This site on the target protein is crowded with charge. Arginines R14, R15, R39 and R42 lie close to acids E46, D50 and E92, and between them sit small nonpolar patches, including A32, A33, P34 and L47. A binder must pair its charges correctly with both signs while still finding enough greasy surface to bury. The target is UPF0235 protein A2W00_00375, from an unclassified member of Candidatus Eisenbacteria. The structures and binding outcomes described here were all computed from models; none was measured.

Target sequence: MSARIAVRVHPGARRAGLQGWRDDGALRIAVAAPPEGGRANRALLELLSDVLGVRRSALTLVRGASARDKVVDVRGLEAAELRRRIAVALREQEGGASD

The binder was a nanobody, numbered sequentially along the chain shown rather than by an antibody scheme. Its three variable loops, CDR1 to CDR3, supplied most of the contacts, with some help from the framework.

Starting binder sequence: QVQLQESGGGLVQAGGSLRLSCAASGNIVSIIAMGWYRQAPGKEREFVASIFRDGLISYADSVKGRFTISRDNAKNTVYLQMNSLKPEDTAVYYCAVSVRLAGRPYEYELYWGQGTQVTVSS

A model of the two together, with the target as the first chain:
């Protein structure tokens, strides 16, 4: 089984992390890698692997390789569980950032 | 914070070799990616090579087959072995490291080294 997530990527940020949901349902993500070819995509997938608690091999960029709007397939998770894990990660980021 | 210590640059004749190293230290949970960029006078900084946590390695076309990136995870150190150097390889070489810091879940930061000069004379 798998689930897909739409993502809007902001490349070249000083700090990578989740930036919340857009109104259209896409997840906003900042990546710190310089924007070029596959490096931003690799950085995105590394971040999502940590957020979702899945191996990098479970993630596939299925649309938007050279665009800021991307779709990632996540093997081994249902859509509801995927969204729940993102919600947990967003709360944990807010807690860490409030030092 | 993270400190990067670069070494290994210098002057070398065309056809020669140099080995760059860059050690990362500080409050690091994990290193996501390490790599090398370079900037020649009057040009934009360009990608040279990278190695990601999962072992994926990439090279710029201009250095493929001549340069080899590697890392020592125990020392948080990345290396660039530069063989068959050409005058067009002359540049300041910068280490770049993406890391996760303690106390910042699901966030990472990009750090740059100070740069080391590589000069290849013909």
């Amino acid at each position: 089984m798998s689930a897909r997530i739409a993502v809007r990527v902001h490349p070249g940020a000083r700090r990578a992390g989740l930036q919340g949901w857009r109104d259209d349902g896409a997840l906003r993500i900042a990546v710190a890698a310089p924007p070029e070819g596959g490096r931003a995509n690799r950085a995105l997938l590394e971040l999502l692997s940590d957020v979702l608690g899945v191996r990098r091999s479970a993630l596939t960029l299925v649309r938007g390789a050279s665009a800021r709007d991307k779709v990632v397939d996540v093997r081994g998770l249902e859509a509801a569980e995927l969204r729940r894990r993102i919600a947990v990660a967003l709360r944990e980021q807010e807690g860490g950032a409030s030092d | 914070q993270v400190q990067l210590q670069e070494s290994g640059g210098g002057l070398v004749q065309a056809g020669g070799s140099l080995r760059l190293s860059c050690a990362a230290s500080g409050n690091i949970v994990s290193i996501i990616a390490m790599g090398w960029y370079r900037q020649a006078p009057g040009k934009e900084r360009e990608f040279v090579a990278s190695i990601f946590r999962d072992g994926l390695i990439s090279y710029a076309d201009s250095v493929k087959g001549r340069f080899t990136i590697s890392r020592d995870n125990a020392k948080n150190t990345v290396y660039l072995q530069m063989n068959s150097l050409k005058p067009e390889d002359t540049a300041v070489y910068y280490c770049a490291v993406s890391v996760r810091l303690a106390g910042r879940p699901y966030e990472y930061e990009l750090y740059w080294g100070q740069g080391t000069q590589v000069t290849v004379s013909s």

In the starting model, binder R53 paired with target E46 and D50, D54 with R42, and E109 with R15. Binder Y106 lay against D50, V51, A89, E92 and Q93, and L110 covered A32 and P34. Each variant below was built on the current lead, meaning the best-ranked design up to that point.

## F52T with E107D

By the model's reckoning, the F52T and E107D variant was a weaker binder than the current lead, the starting design. In CDR2, F52 had rested on target R42 and E46; in CDR3, E107 had touched R15 and Q93. Neither replacement side chain could be placed with confidence. Threonine is much smaller than phenylalanine and has no aromatic ring, so lost packing probably contributed, but the two substitutions were not separated. The lead was unchanged.

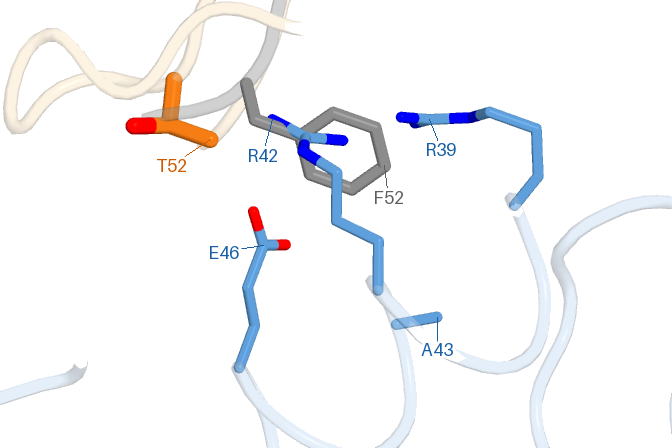
F52T, with the old side chain in gray, the new one in orange and target residues R39, R42, A43 and E46 in blue. The close-ups each come from a single predicted structure, whose polar contacts are dashed; the description keeps to bonds found in a majority of the models.

## Y106M with L110E

The Y106M and L110E variant's predicted affinity probably sank below that of the current lead. Both positions are in CDR3. Y106 had combined broad packing with a hydrogen bond to target E92, while L110 had covered A32 and P34. The model settled on no reliable position for either new side chain. Methionine cannot make a side-chain hydrogen bond like tyrosine's, and glutamate brings charge to a nonpolar patch; either change could have hurt. The starting design remained the lead.

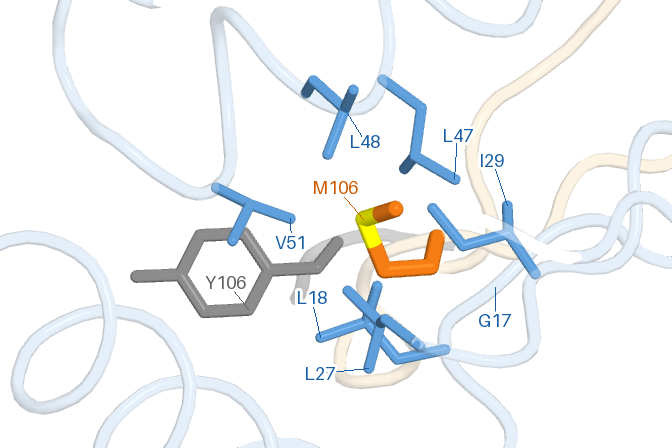
Y106M, laid onto the earlier design's pose, near target residues L47, L48 and V51.

## I32M with E109D

I32M with E109D versus the current lead: predicted to be far stronger. In CDR1, I32 had made only marginal contact with target E46 and D50, whereas M32 packed against A43, E46 and L47. In CDR3, D109 kept the salt bridge to R15 that E109 had made. The gain came despite lost contacts from binder Y37, Y108 and L110. Methionine's long, nonpolar side chain offers a plausible reason, although the pair was not tested separately. Both substitutions were carried forward.

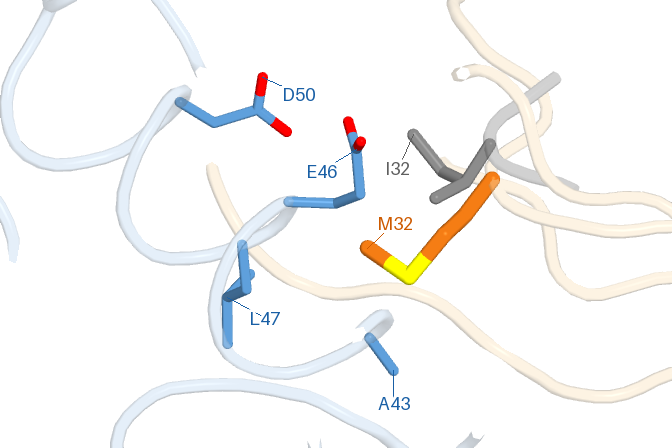
I32M beside target residues A43, E46, L47 and D50.

## M32F

The predicted outcome of M32F was a large loss of binding to the target. M32 had been packed against target A43, E46 and L47; F32 had no dependable placement. Phenylalanine is also nonpolar, so greasiness alone evidently did not satisfy this position. Its rigid ring may have suited the space less well than methionine's flexible chain. M32 stayed in the lead.

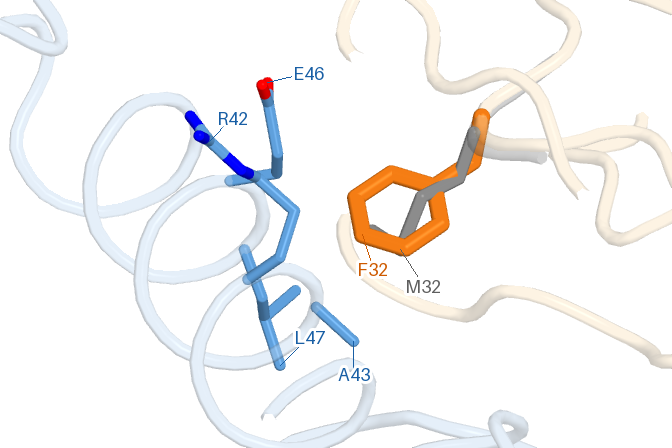
M32F beside target residues R42, A43, E46 and L47.

## A33F

With A33F, predicted binding improved. A33, next door in CDR1, had made no steady contact with the target. F33 packed against target A32 and A33, while neighboring M32 gave up its contact with A43. The large aromatic side chain probably helped by covering a nonpolar patch that alanine was too small to reach. F33 joined M32 and D109 in the new lead.

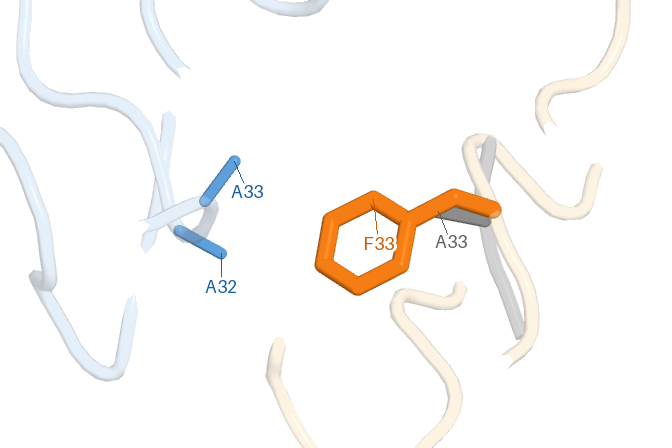
A33F beside target residues A32 and A33.

## M32N with E107I

By the model's reckoning, the M32N and E107I variant was a far weaker binder than the current lead. M32 had packed on target E46 and L47, but N32 only grazed A43 and E46. At the other site, I107 touched R15, Q93 and A97, where E107 had touched only Q93. Binder D54 also lost its packing on E46. Asparagine's polarity probably suited the nonpolar contact at L47 poorly, but this variant alone could not assign the blame. Neither substitution was kept.

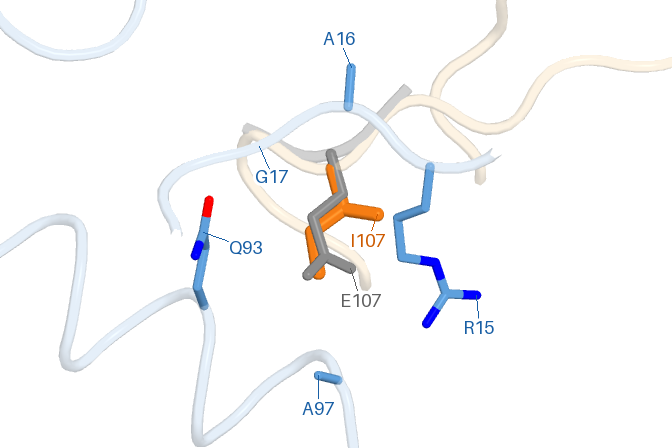
E107I beside target residues R15, Q93 and A97.

## R53E with R104Y

The R53E and R104Y variant's predicted affinity probably sank far below that of the current lead. In CDR2, R53 had formed salt bridges with target E46 and D50, and its side chain had hydrogen-bonded to the backbone of E46. In CDR3, R104 had sat near R15, a pairing of like charges. Neither new side chain was confidently positioned. E53 would place negative charge near two acids, a likely source of harm, though the effect of R104Y remained unseparated. Both arginines stayed.

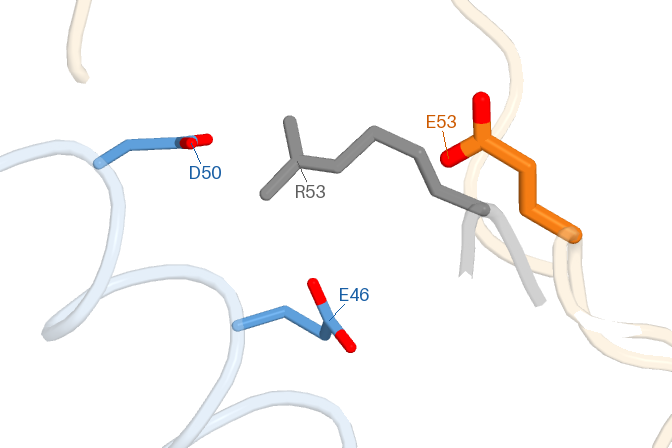
R53E beside target residues E46 and D50.

## M32V

M32V versus the current lead: predicted to be far weaker. M32 had packed on target E46 and L47, while the model gave V32 no trustworthy position. Valine is nonpolar but shorter than methionine, so it may simply have lacked the reach. The lead kept M32.

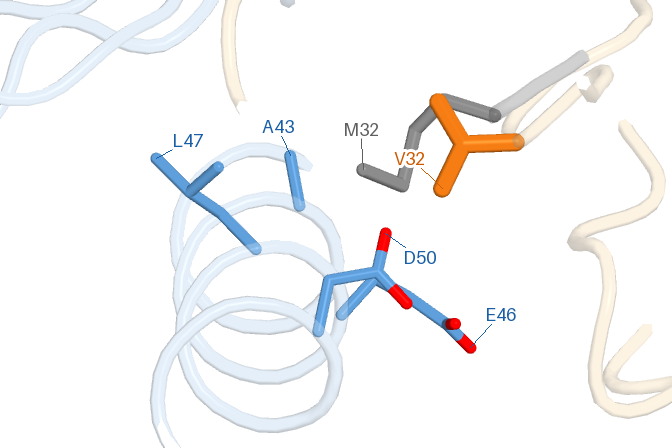
M32V beside target residues A43, E46, L47 and D50.

## G103A

The predicted outcome of G103A was no real change in binding to the target. G103, in CDR3, had no steady target contact, and A103 made only slight contact with G96. Elsewhere, binder M32 regained A43 and R104 packed on R15, yet these additions brought no predicted advantage. One added methyl group probably mattered little here. G103 was retained.

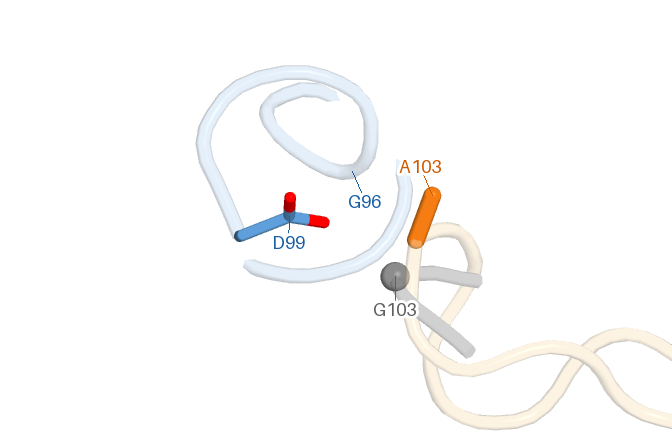
G103A beside target residues G96 and D99.

## E107I

With E107I, predicted binding improved. E107 had packed on target Q93; I107 packed on both Q93 and R15. Isoleucine gave up glutamate's charge but offered a compact nonpolar surface, which may have suited this spot better. Because this substitution was favorable alone, the earlier loss alongside M32N probably owed more to N32. I107 entered the new lead.

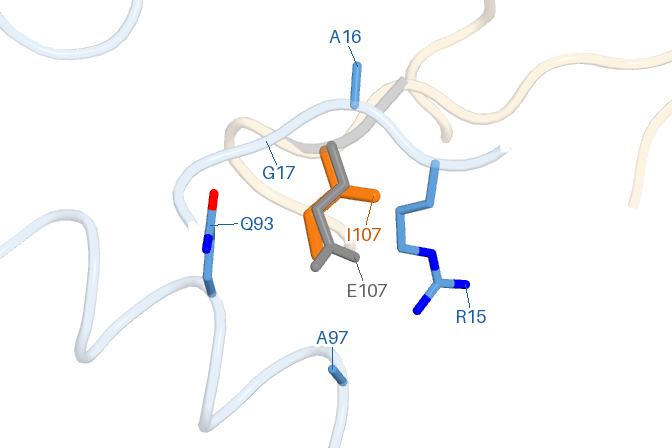
E107I beside target residues R15, A16, G17, Q93 and A97.

## Y106H

By the model's reckoning, the Y106H variant was as good a binder as the current lead. Y106 had packed on target D50, V51, A89, E92 and Q93 and hydrogen-bonded to E92. H106 kept that hydrogen bond and the packing on V51, A89 and Q93, but lost the packing on D50 and E92. Histidine is also aromatic and polar, which may explain why it served as a substitute. Y106 remained in the lead.

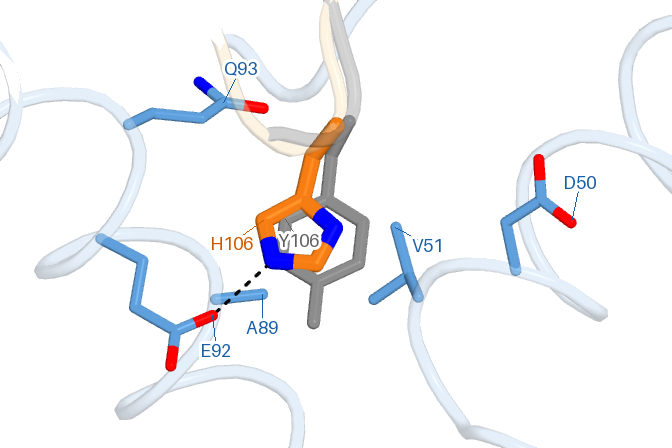
Y106H beside target residues D50, V51, A89, E92 and Q93.

## Y108W

The Y108W variant's predicted affinity probably sank below that of the current lead. Y108, in CDR3, had packed on target L47, hydrogen-bonded to D50, and shared a backbone-to-backbone hydrogen bond with A16. W108 retained only the A16 bond. Greater aromatic bulk evidently did not make up for the lost contacts with L47 and D50. Y108 stayed.

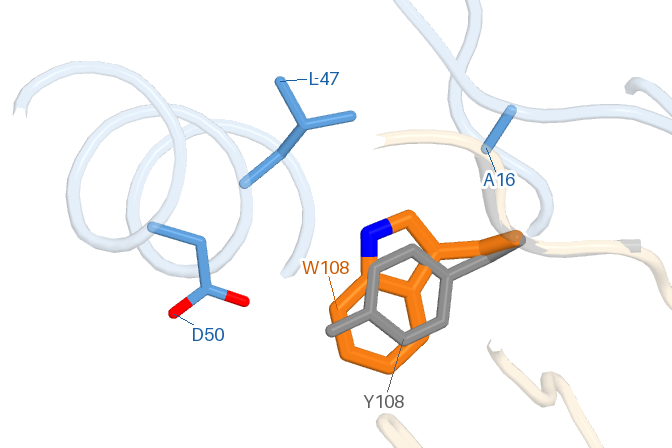
Y108W beside target residues A16, L47 and D50.

## S58T with S98D

S58T with S98D versus the current lead: predicted to be far weaker. In CDR2, T58 packed on target R39, which S58 had only brushed. In CDR3, D98 made the same slight contact with A32 as S98 had. Binder L110 lost its packing on R14, while M32 gained A43. These modest shifts do not explain so large a drop, nor do they show which substitution caused it. Both serines were kept.

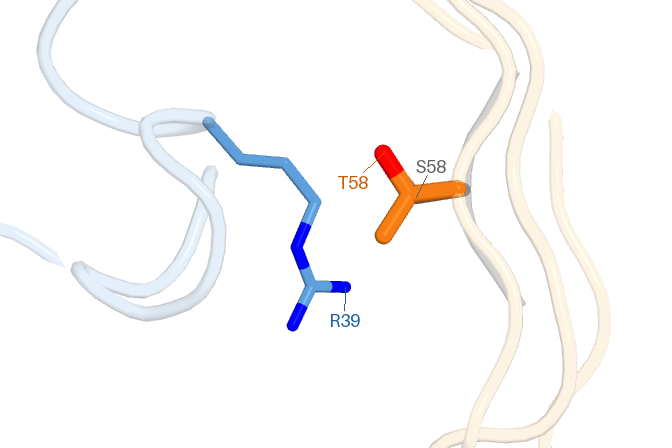
S58T beside target residue R39.

## L56R with S98N

The predicted outcome of L56R with S98N was a gain in binding to the target. In CDR2, R56 still packed on target R42, as L56 had, despite bringing a like charge close to it. In CDR3, N98 packed on A32, where S98 had made only slight contact. Asparagine's larger side chain may have helped, but the credit cannot be divided between the two. R56 and N98 both joined the lead.

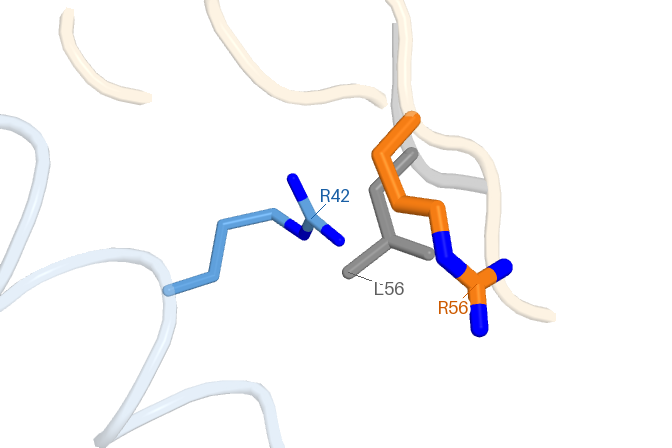
L56R beside target residue R42.

## Y108V

With Y108V, predicted binding weakened greatly. Y108 had again supplied packing on target L47, a hydrogen bond to D50 and the backbone link to A16. V108 could not be placed reliably. Valine has neither tyrosine's aromatic ring nor its polar hydroxyl, so it could not replace the side chain's contributions. Y108 was retained.

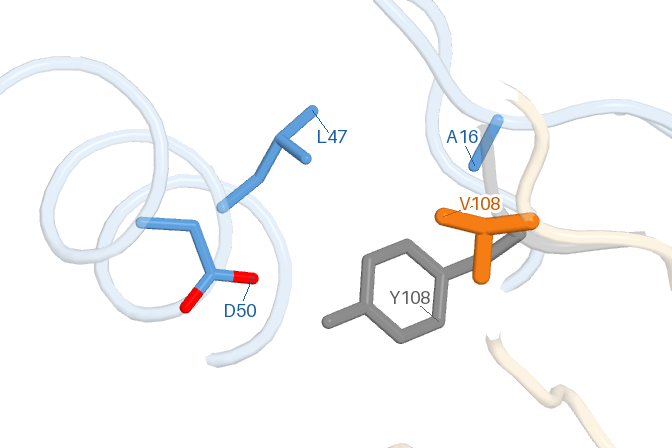
Y108V, laid onto the earlier design's pose, near target residues A16, L47 and D50.

## S58G with L110Y

By the model's reckoning, the S58G and L110Y variant was a far weaker binder than the current lead. S58 had made slight contact with target R39, while L110 had packed on R14 and formed a backbone-to-backbone hydrogen bond with it. Both replacements were left without a clear placement. Tyrosine's bulk may have disturbed the compact contact at R14, but the effect of S58G was not isolated. S58 and L110 stayed.

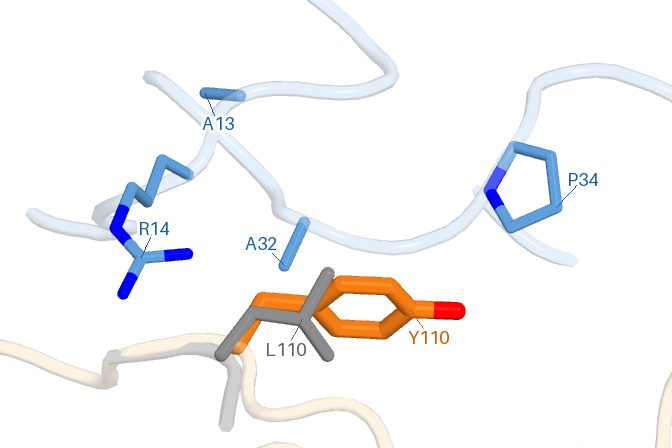
L110Y beside target residues A13, R14, A32 and P34.

## R53K with Y106P

The R53K and Y106P variant's predicted affinity probably sank far below that of the current lead. K53 kept the positive charge but made only faint contact with target E46, losing R53's salt bridges and hydrogen bond. P106 still packed on D50 and V51, but lost A89 and the hydrogen bond to E92. New contacts from binder R100 to D50 and P105 to Q93 did not compensate. Proline lacks tyrosine's ring and hydroxyl, a likely handicap, though the two substitutions' shares are unknown.

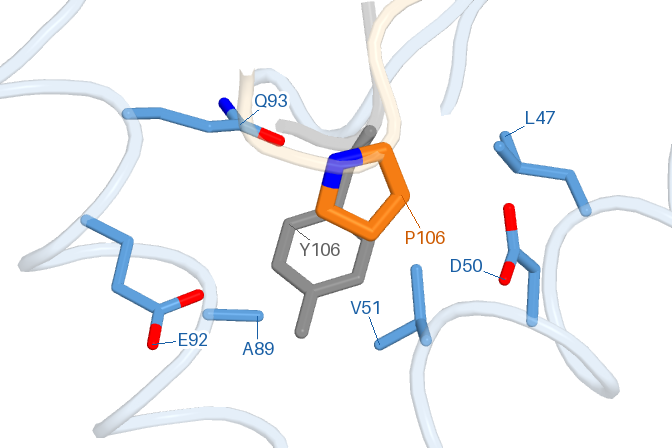
Y106P beside target residues L47, D50, V51, A89, E92 and Q93.

## The final design

The best design overall was the lead formed by L56R with S98N. Relative to the start, it carried I32M, A33F, L56R, S98N, E107I and E109D, and it was predicted to bind far more strongly.

Final binder sequence: QVQLQESGGGLVQAGGSLRLSCAASGNIVSIMFMGWYRQAPGKEREFVASIFRDGRISYADSVKGRFTISRDNAKNTVYLQMNSLKPEDTAVYYCAVNVRLAGRPYIYDLYWGQGTQVTVSS

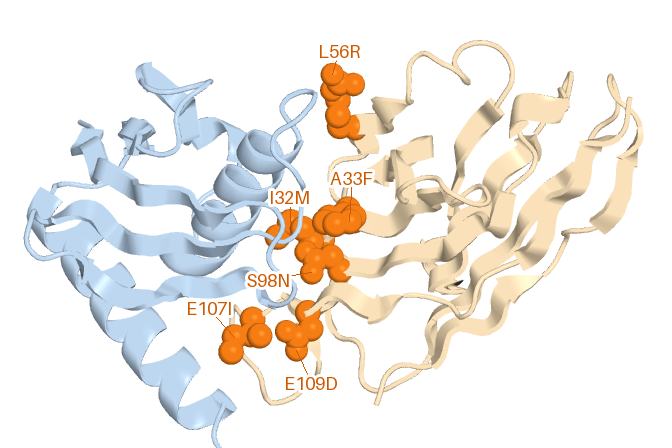
The whole final complex, with the target in pale blue, the binder in pale orange and the side chains that differ from the start as orange spheres.

## What this target wants from a binder

The predictions favor a long, flexible, nonpolar side chain at binder position 32, against target E46 and L47. Methionine served there; phenylalanine and valine each fared far worse alone, and asparagine did so in a pair. Position 33 favored a large aromatic side chain over target A32 and A33.

Tyrosine at 108 was the clearest requirement in CDR3, since both tryptophan and valine weakened predicted binding on their own. Position 106 favored an aromatic side chain that can hydrogen-bond to E92: tyrosine and histidine ranked alike, while methionine and proline appeared only in losing pairs. Isoleucine was better than glutamate at 107, near R15 and Q93.

Charge must match its surroundings. Arginine at 53 faces E46 and D50, and an acid at 109 faces R15. Glutamate and lysine at 53 both came with large predicted losses, but always alongside another substitution. Leucine at 110 and phenylalanine at 52 also look worth keeping, on similarly shared evidence. Arginine at 56 and asparagine at 98 were favorable together, with their separate effects unknown.

The predictions advise against shortening or stiffening the side chain at 32, stripping the ring from 108, or placing negative charge at 53. They also caution against counting contacts as proof of progress: several variants gained some and ranked no better.